Substitutions in a minibinder against a GRF-like zinc ribbon protein

The binder covers a surface of strands and loops on a GRF-like zinc ribbon domain-containing protein from Aspergillus, where aromatic side chains lie among polar and charged ones. All structures and outcomes here are model predictions, not experimental results.

Target: MDIQLAIKEETDSHALSWAIKSPPACLRCGNPSTILSYTRPENPLGNGGRPYYKCPCGEFCCFGDMRGVHSTNPHCYCSDFKLSKRQIAGWNNNQRVPRAIHYVCADGGCDFYDYELDEHGQVRIFQGPILHPEAMARMGF

Starting binder: NILEEMANNPVFMELFRRLAEERKRRYEAARAARLSGEEVPRIPDDPFVAAMARVLRRQDAGI

Backbone model:
Amino acid sequence: MDIQLAIKEETDSHALSWAIKSPPACLRCGNPSTILSYTRPENPLGNGGRPYYKCPCGEFCCFGDMRGVHSTNPHCYCSDFKLSKRQIAGWNNNQRVPRAIHYVCADGGCDFYDYELDEHGQVRIFQGPILHPEAMARMGF
Amino acid sequence: NILEEMANNPVFMELFRRLAEERKRRYEAARAARLSGEEVPRIPDDPFVAAMARVLRRQDAGI
Repeated sequence: MDIQLAIKEETDSHALSWAIKSPPACLRCGNPSTILSYTRPENPLGNGGRPYYKCPCGEFCCFGDMRGVHSTNPHCYCSDFKLSKRQIAGWNNNQRVPRAIHYVCADGGCDFYDYELDEHGQVRIFQGPILHPEAMARMGF
Repeated sequence: NILEEMANNPVFMELFRRLAEERKRRYEAARAARLSGEEVPRIPDDPFVAAMARVLRRQDAGI
């Protein structure tokens, strides 16, 4: 077996088999974020069909899968320094840095939000089209 | 919502970016201290960073 292929298969299997089991308290109101829902397949940011947790107060907590979680990601601010999720910022809503590659706390437990920087210290911008969810996952999001 | 309007304002978003970078540096130092067995400094909450991060997370999910 090709060692690089075996490492890739093991990594992909491990990442896909993980799910967030119990999200922490809502950062806005303190209630448990117990509502599980799924994004519409037509999600414009490549997140179609993803499970996510939200609070009864309406606040989004986190995606419930492990998409975008890689061992090379920065650690979040939680006291156990959990790994973050890699994401692409939206391009609607006049955001300051549209399409910015960034990281958030994987289980929504803290306010970690960190831009990915290039070698010159500039925010790295996703250059390609937003593809369907499986392709976006293969690109590391 | 005033927080969503601030997230659309480039002046507030640049402030958010700078404060989040400073906050990240402090947390990286705290993590290094924990791994080396040193006293881990407490990093105070920043309500503006926290509120903006919540807005951005929802927007970036596309929900």

The 63-residue binder has three helices. The second reaches the target's Tyr77, Phe81, Arg96 and Asp114, while the third and the tail lie along its Phe60, Val104 and Tyr113. Substitutions always refer to the binder. Each variant is built on and compared with the reference, the best design so far.

M13L replaces a helix 2 methionine resting against the target's Arg96. The variant ranks better and becomes the reference. Leu13 only grazes the target's Tyr115, so contacts do not explain the gain; a less flexible side chain may cost less to hold in place.

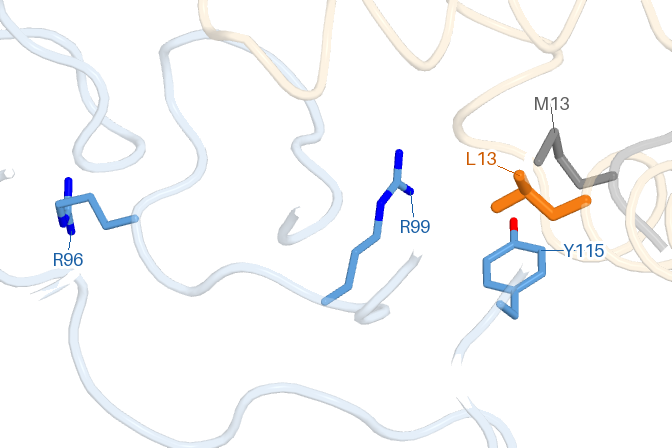
M13L near the target's Arg96 and Tyr115, with the old side chain gray, the new one orange and target residues blue. Throughout, dashed lines are the polar contacts of just the one model drawn; only those that persist from model to model count as bonds in the text.

R17E reverses the charge of a helix 2 arginine lying against the target's Tyr115. This is expected to hurt. Glu17 forms a salt bridge with the target's Arg96 and a hydrogen bond with Tyr115, but these may not repay the cost of stripping water from a carboxylate.

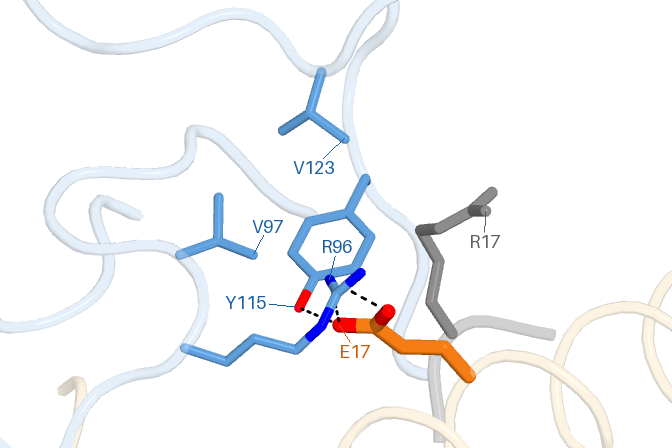
R17E with the target's Arg96 and Tyr115.

R31E+L56A+R57S alters residues touching the target's Phe81, Tyr113 and Phe60, respectively. The variant ranks far worse, and the model cannot place it reliably. Shortening side chains against several aromatic rings probably removes too much packing.

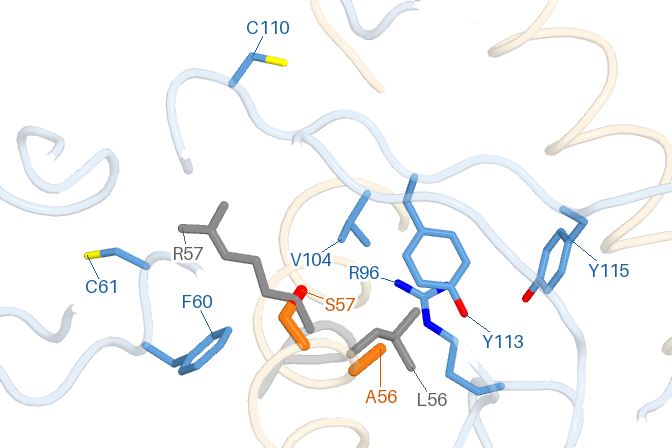
R57S and L56A with the target's Phe60, Val104 and Tyr113.

In E38D+A50S+Q59L, loop residue Glu38 has no lasting contact, while in helix 3 Ala50 grazes the target's Asp111 and Gln59 its Leu45 and Gly90. The set is predicted to stabilize the complex and joins the reference. Ser50 now meets Asp111, and Leu59 lies against the target's Arg96, whose hydrocarbon stem may suit leucine. Their separate contributions are unknown.

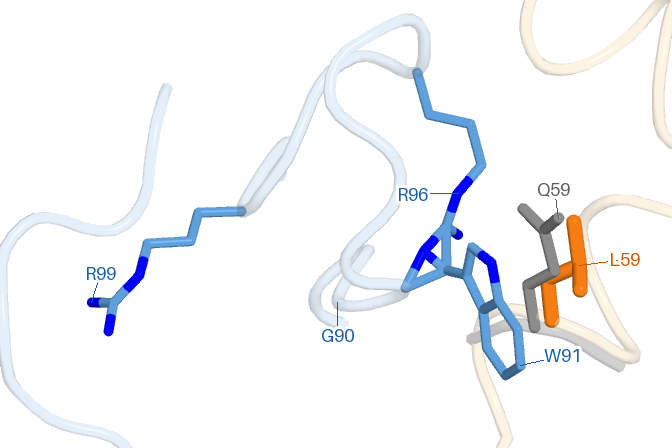
Q59L with the target's Gly90 and Arg96.

A7Q+R31Y+R57L changes Ala7, which brushes the target's Gln95 and Arg96; Arg31, which hydrogen-bonds to its His75 and touches Phe81; and Arg57, which contacts its Leu27, Phe60 and Cys61. The result ranks much worse. Tyr31 preserves the old contacts, but Leu57 trades its predecessor's partners for the target's Val104. Position 57 may need a longer, polar side chain, though both replacements also remove positive charge.

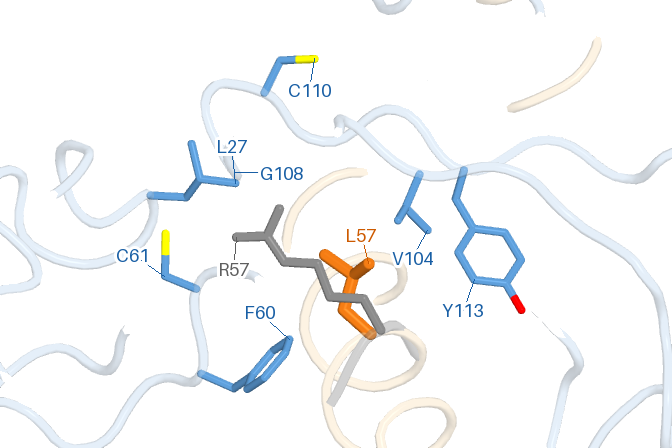
R57L with the target's Leu27, Phe60, Cys61 and Val104.

R23E+Y27H+R31S changes the helix 2 face covering the target's Tyr77, His75 and Phe81, where Arg23 also forms a salt bridge with the target's Asp111. It is predicted to be very harmful, and no dependable binding arrangement emerges. Glu23 would plausibly repel Asp111, while the smaller side chains would cover the rings less well.

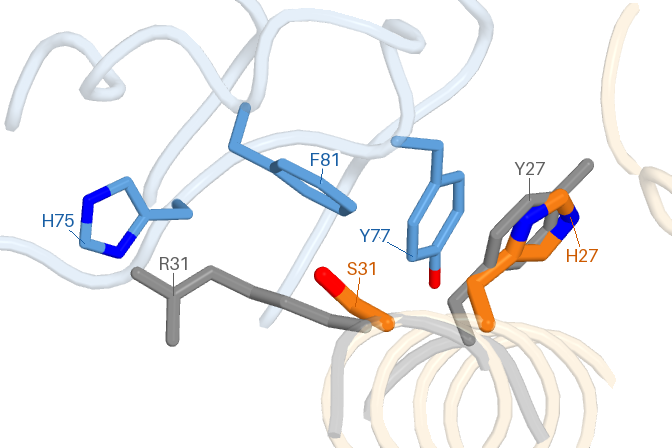
R31S and Y27H, laid onto the earlier design's pose, with the target's His75, Tyr77 and Phe81.

E21R reverses a helix 2 charge that has no regular target partner. It is predicted to be harmless, with no clear gain, so the reference stays. Arg21 also makes no lasting contact, which probably explains the tolerance.

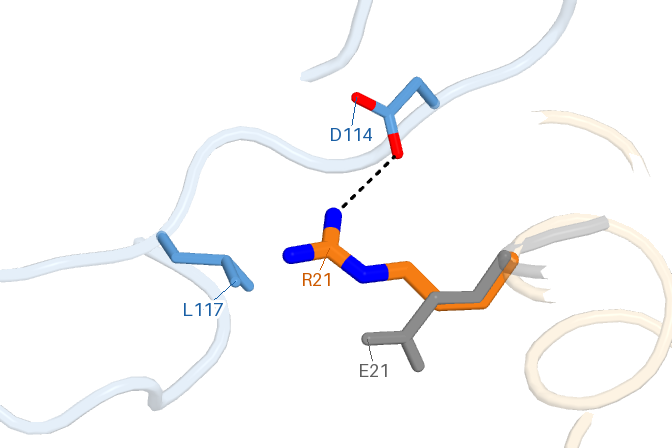
E21R with the target's Asp114 and Leu117.

Y27F removes the hydroxyl from a ring lying against the target's Tyr77. The rank is essentially unchanged, and Tyr27 is retained. Phe27 makes the same contact, suggesting that the ring matters more than the hydroxyl. The hydrogen bond from Arg31 to the target's His75 disappears without evident cost.

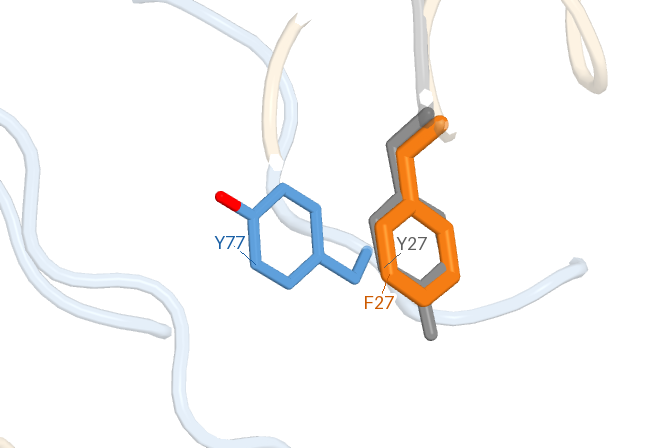
Y27F beside the target's Tyr77.

V11R+R34G+R57K replaces Val11, which has no stable contact; Arg34, which touches the target's Phe81 and hydrogen-bonds to its Ser79 backbone; and Arg57, against its Leu27, Phe60 and Cys61. This variant is predicted to bind more tightly and becomes the reference. Lys57 hydrogen-bonds to the backbone of Phe60 and Cys61 and touches the target's Val104. Arg11 and Gly34 have no steady partners, but the binder's Gly37 now bonds backbone to backbone with Ser79. Lysine's fit and a more flexible loop could both contribute.

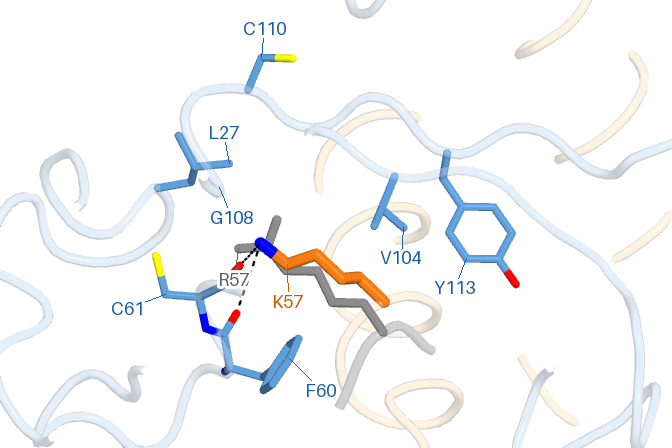
R57K with the target's Phe60, Cys61 and Val104.

In N8R+Y27R+L35E, Asn8 hydrogen-bonds to the backbone of the target's Asn94 and Gln95, Tyr27 covers its Tyr77 and Phe81, and Leu35 skims Phe81. The combination is expected to hurt badly. Arg8 merely touches Gln95, Arg27 keeps only Tyr77, and Glu35 has no lasting partner. Gly37 also loses its bond to Ser79, so a loosened hold around Phe81 is a plausible cause.

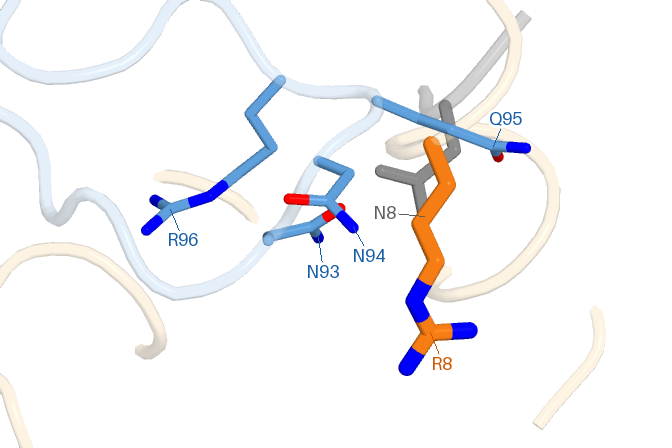
N8R with the target's Asn94 and Gln95.

N1D+G37A+D38E changes the free terminal Asn1 and two loop residues at the target's Ser79: Gly37, bonded to its backbone, and Asp38, resting against it. The variant ranks worse. Glu38 still touches Ser79, but Ala37 lacks the backbone bond and contacts the target's Phe81, which Tyr27 no longer reaches. Even a methyl group may crowd this loop.

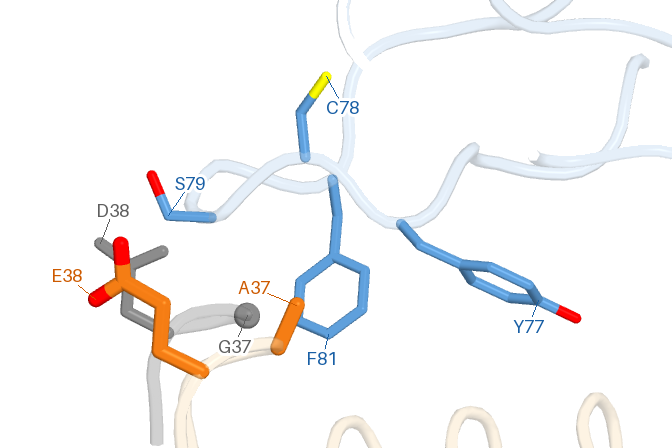
G37A and D38E with the target's Ser79 and Phe81.

S36Q+L59Y+D60Q replaces Ser36, at the fringe of the target's Ser79 and Phe81; Leu59, now grazing its Asn92; and Asp60, which touches its Ala89 and hydrogen-bonds to Tyr113. These changes are predicted to destabilize the complex greatly. Gln36 reaches Ser79 and Tyr59 bonds through its backbone to the target's Gln95, but Gln60 lacks the Tyr113 bond, and Lys57 loses its bond to the target's Phe60. The short carboxylate may help position helix 3.

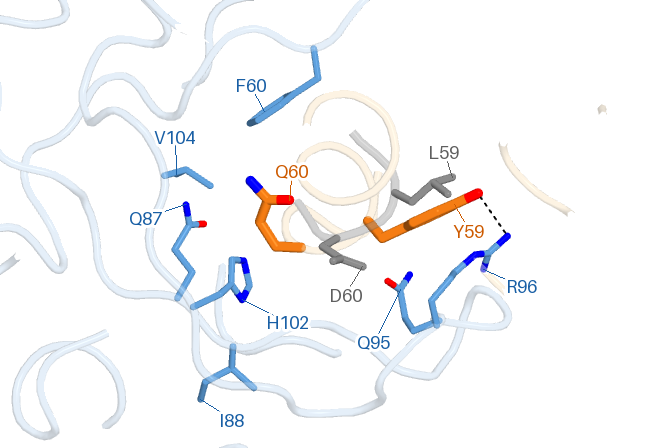
D60Q and L59Y with the target's Phe60, Gln95 and His102.

L13M+K57R+L59Q restores three starting residues. In the reference, Leu13 touches the target's Arg96, Lys57 bonds to its Phe60 and Cys61 backbone, and Leu59 skims Asn92. The reversion ranks far worse. Met13 and Gln59 both contact Arg96, and Arg57 bonds to the backbone of the target's Phe60 and Cys110, so contacts alone explain little. The result supports the earlier substitutions as a group.

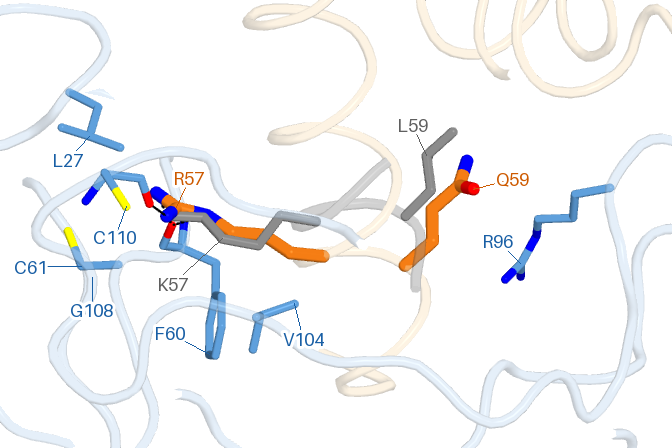
K57R and L59Q with the target's Phe60, Arg96 and Cys110.

L13Y+K24Q+S36F changes Leu13 against the target's Arg96, Lys24 in a salt bridge with its Asp114, and Ser36 near Ser79 and Phe81. It is predicted to be severely harmful, leaving the binder's placement uncertain. Glutamine cannot keep the salt bridge, and the added rings may be too bulky.

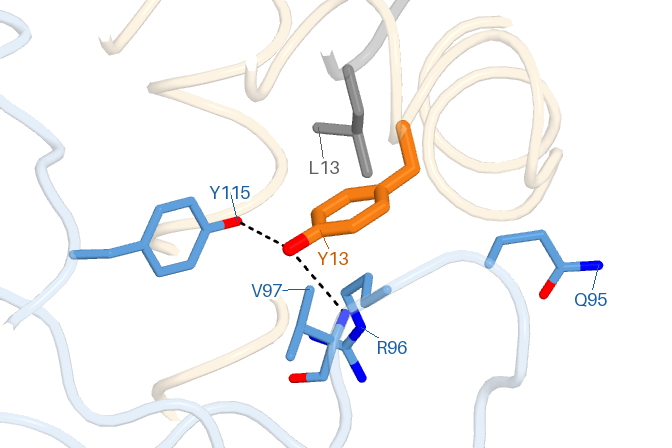
L13Y with the target's Arg96 and Tyr115.

A20R+D38T+A61P alters Ala20, which brushes the target's Tyr77; Asp38, against its Ser79; and Ala61, against Phe60. Much weaker binding is predicted. Arg20 gains a salt bridge with the target's Asp114 and Pro61 still meets Phe60, but Thr38 only skims Ser79, and Phe16 and Arg17 leave the target's Tyr113 and Tyr115. Arginine may displace helix 2, or proline may distort the end of helix 3.

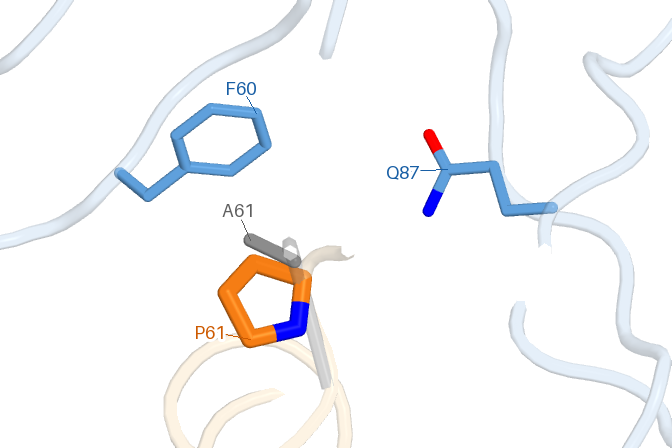
A61P with the target's Phe60 and Gln87.

In R31T+S50M+L59I, Arg31 contacts the target's His75 and Phe81, Ser50 hydrogen-bonds to its Asp111, and Leu59 grazes Asn92. This variant ranks far below the reference and yields no trustworthy complex. Threonine is probably too short to replace arginine, and methionine lacks serine's hydroxyl. The β-branched threonine and isoleucine may also weaken their helices.

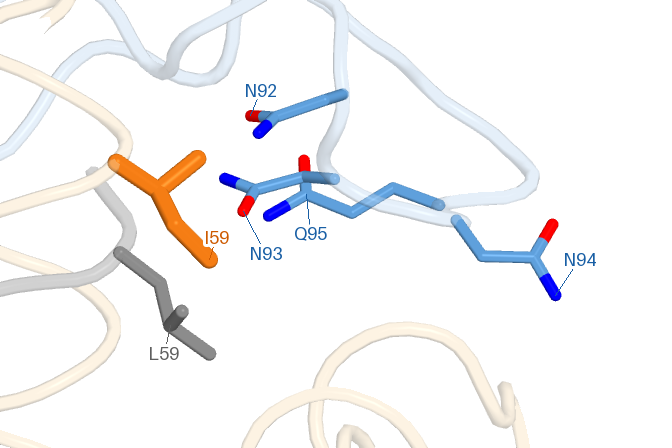
L59I with the target's Asn92 and Gln95.

E4R+F16Q+S36Y replaces Glu4, which has no regular partner; Phe16, against the target's Tyr113; and Ser36, bordering its Ser79 and Phe81. The set is expected to hurt considerably. Arg4 and Tyr36 make only glancing contacts, Gln16 has no lasting one, and Arg17 leaves the target's Tyr115. Losing aromatic packing at position 16 is a likely contributor.

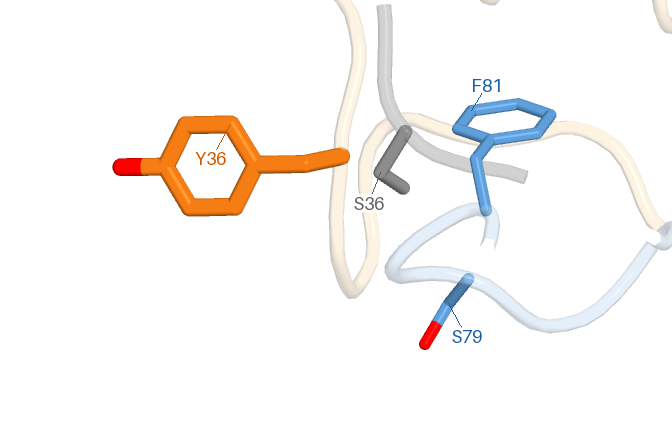
S36Y with the target's Ser79 and Phe81.

G37I replaces the glycine whose backbone bonds to the target's Ser79. On its own, it is predicted to destabilize the complex sharply. Ile37 contacts the target's Tyr77, Cys78 and Phe81, yet the backbone bond and Asp38's contact with Ser79 both vanish. As with alanine, a side chain here seems to prevent the loop's close approach.

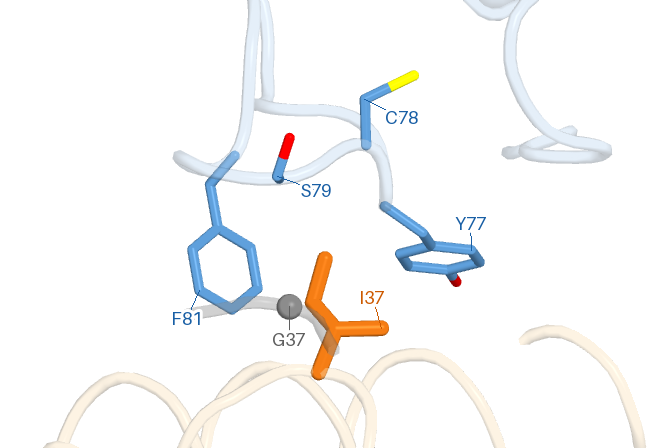
G37I with the target's Tyr77, Cys78, Ser79 and Phe81.

N8G removes the helix 1 side chain that hydrogen-bonds to the backbone of the target's Asn94 and Gln95. The rank hardly moves, and the reference stays. Gly8 only brushes the target's Gln95 and Arg96, while Leu56 gains contact with Arg96. The lost bonds apparently contribute little or are compensated.

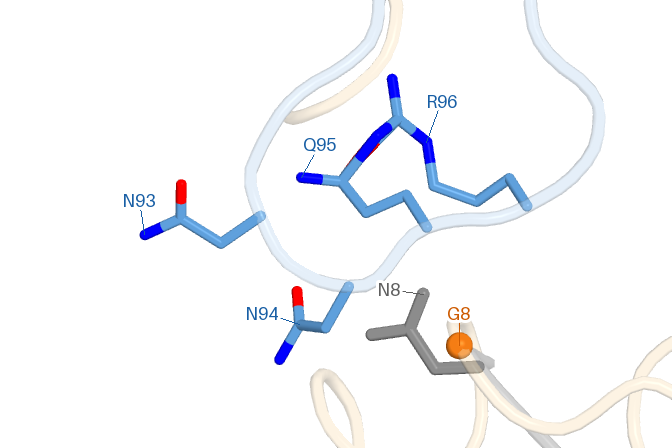
N8G with the target's Asn94, Gln95 and Arg96.

The best design carries V11R+M13L+R34G+E38D+A50S+R57K+Q59L. It ranks far better than the start, and its interface is predicted with confidence.

Final binder: NILEEMANNPRFLELFRRLAEERKRRYEAARAAGLSGDEVPRIPDDPFVSAMARVLKRLDAGI

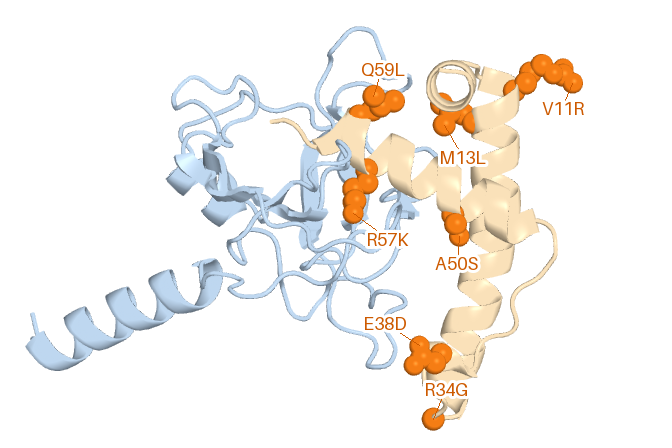
The final complex, with the target pale blue, the binder pale orange and side chains that differ from the start as orange spheres.

Along helix 2, the predictions favor leucine at binder position 13, arginine rather than glutamate at 17, and rings at 16 and 27 against the target's Tyr113 and Tyr77. Arg23 and Lys24 complement the target's Asp111 and Asp114, and Arg31 covers its His75 and Phe81. In the loop, glycine at 37 lets the backbone meet the target's Ser79. In helix 3, the favored set includes Ser50 and Asp60, bonding to the target's Asp111 and Tyr113, Lys57 at its Phe60 and Cys61 backbone, and Leu56 and Leu59. Many of these preferences rest on combined substitutions and remain tentative.

The predictions disfavor a side chain at 37 and combinations that enlarge Ser36, replace Arg31 or strip away the salt bridges and aromatic packing. Positions 8 and 21 tolerate the changes tried. Against this target, extra contacts are not expected to help when they displace those already seating the helices and loop.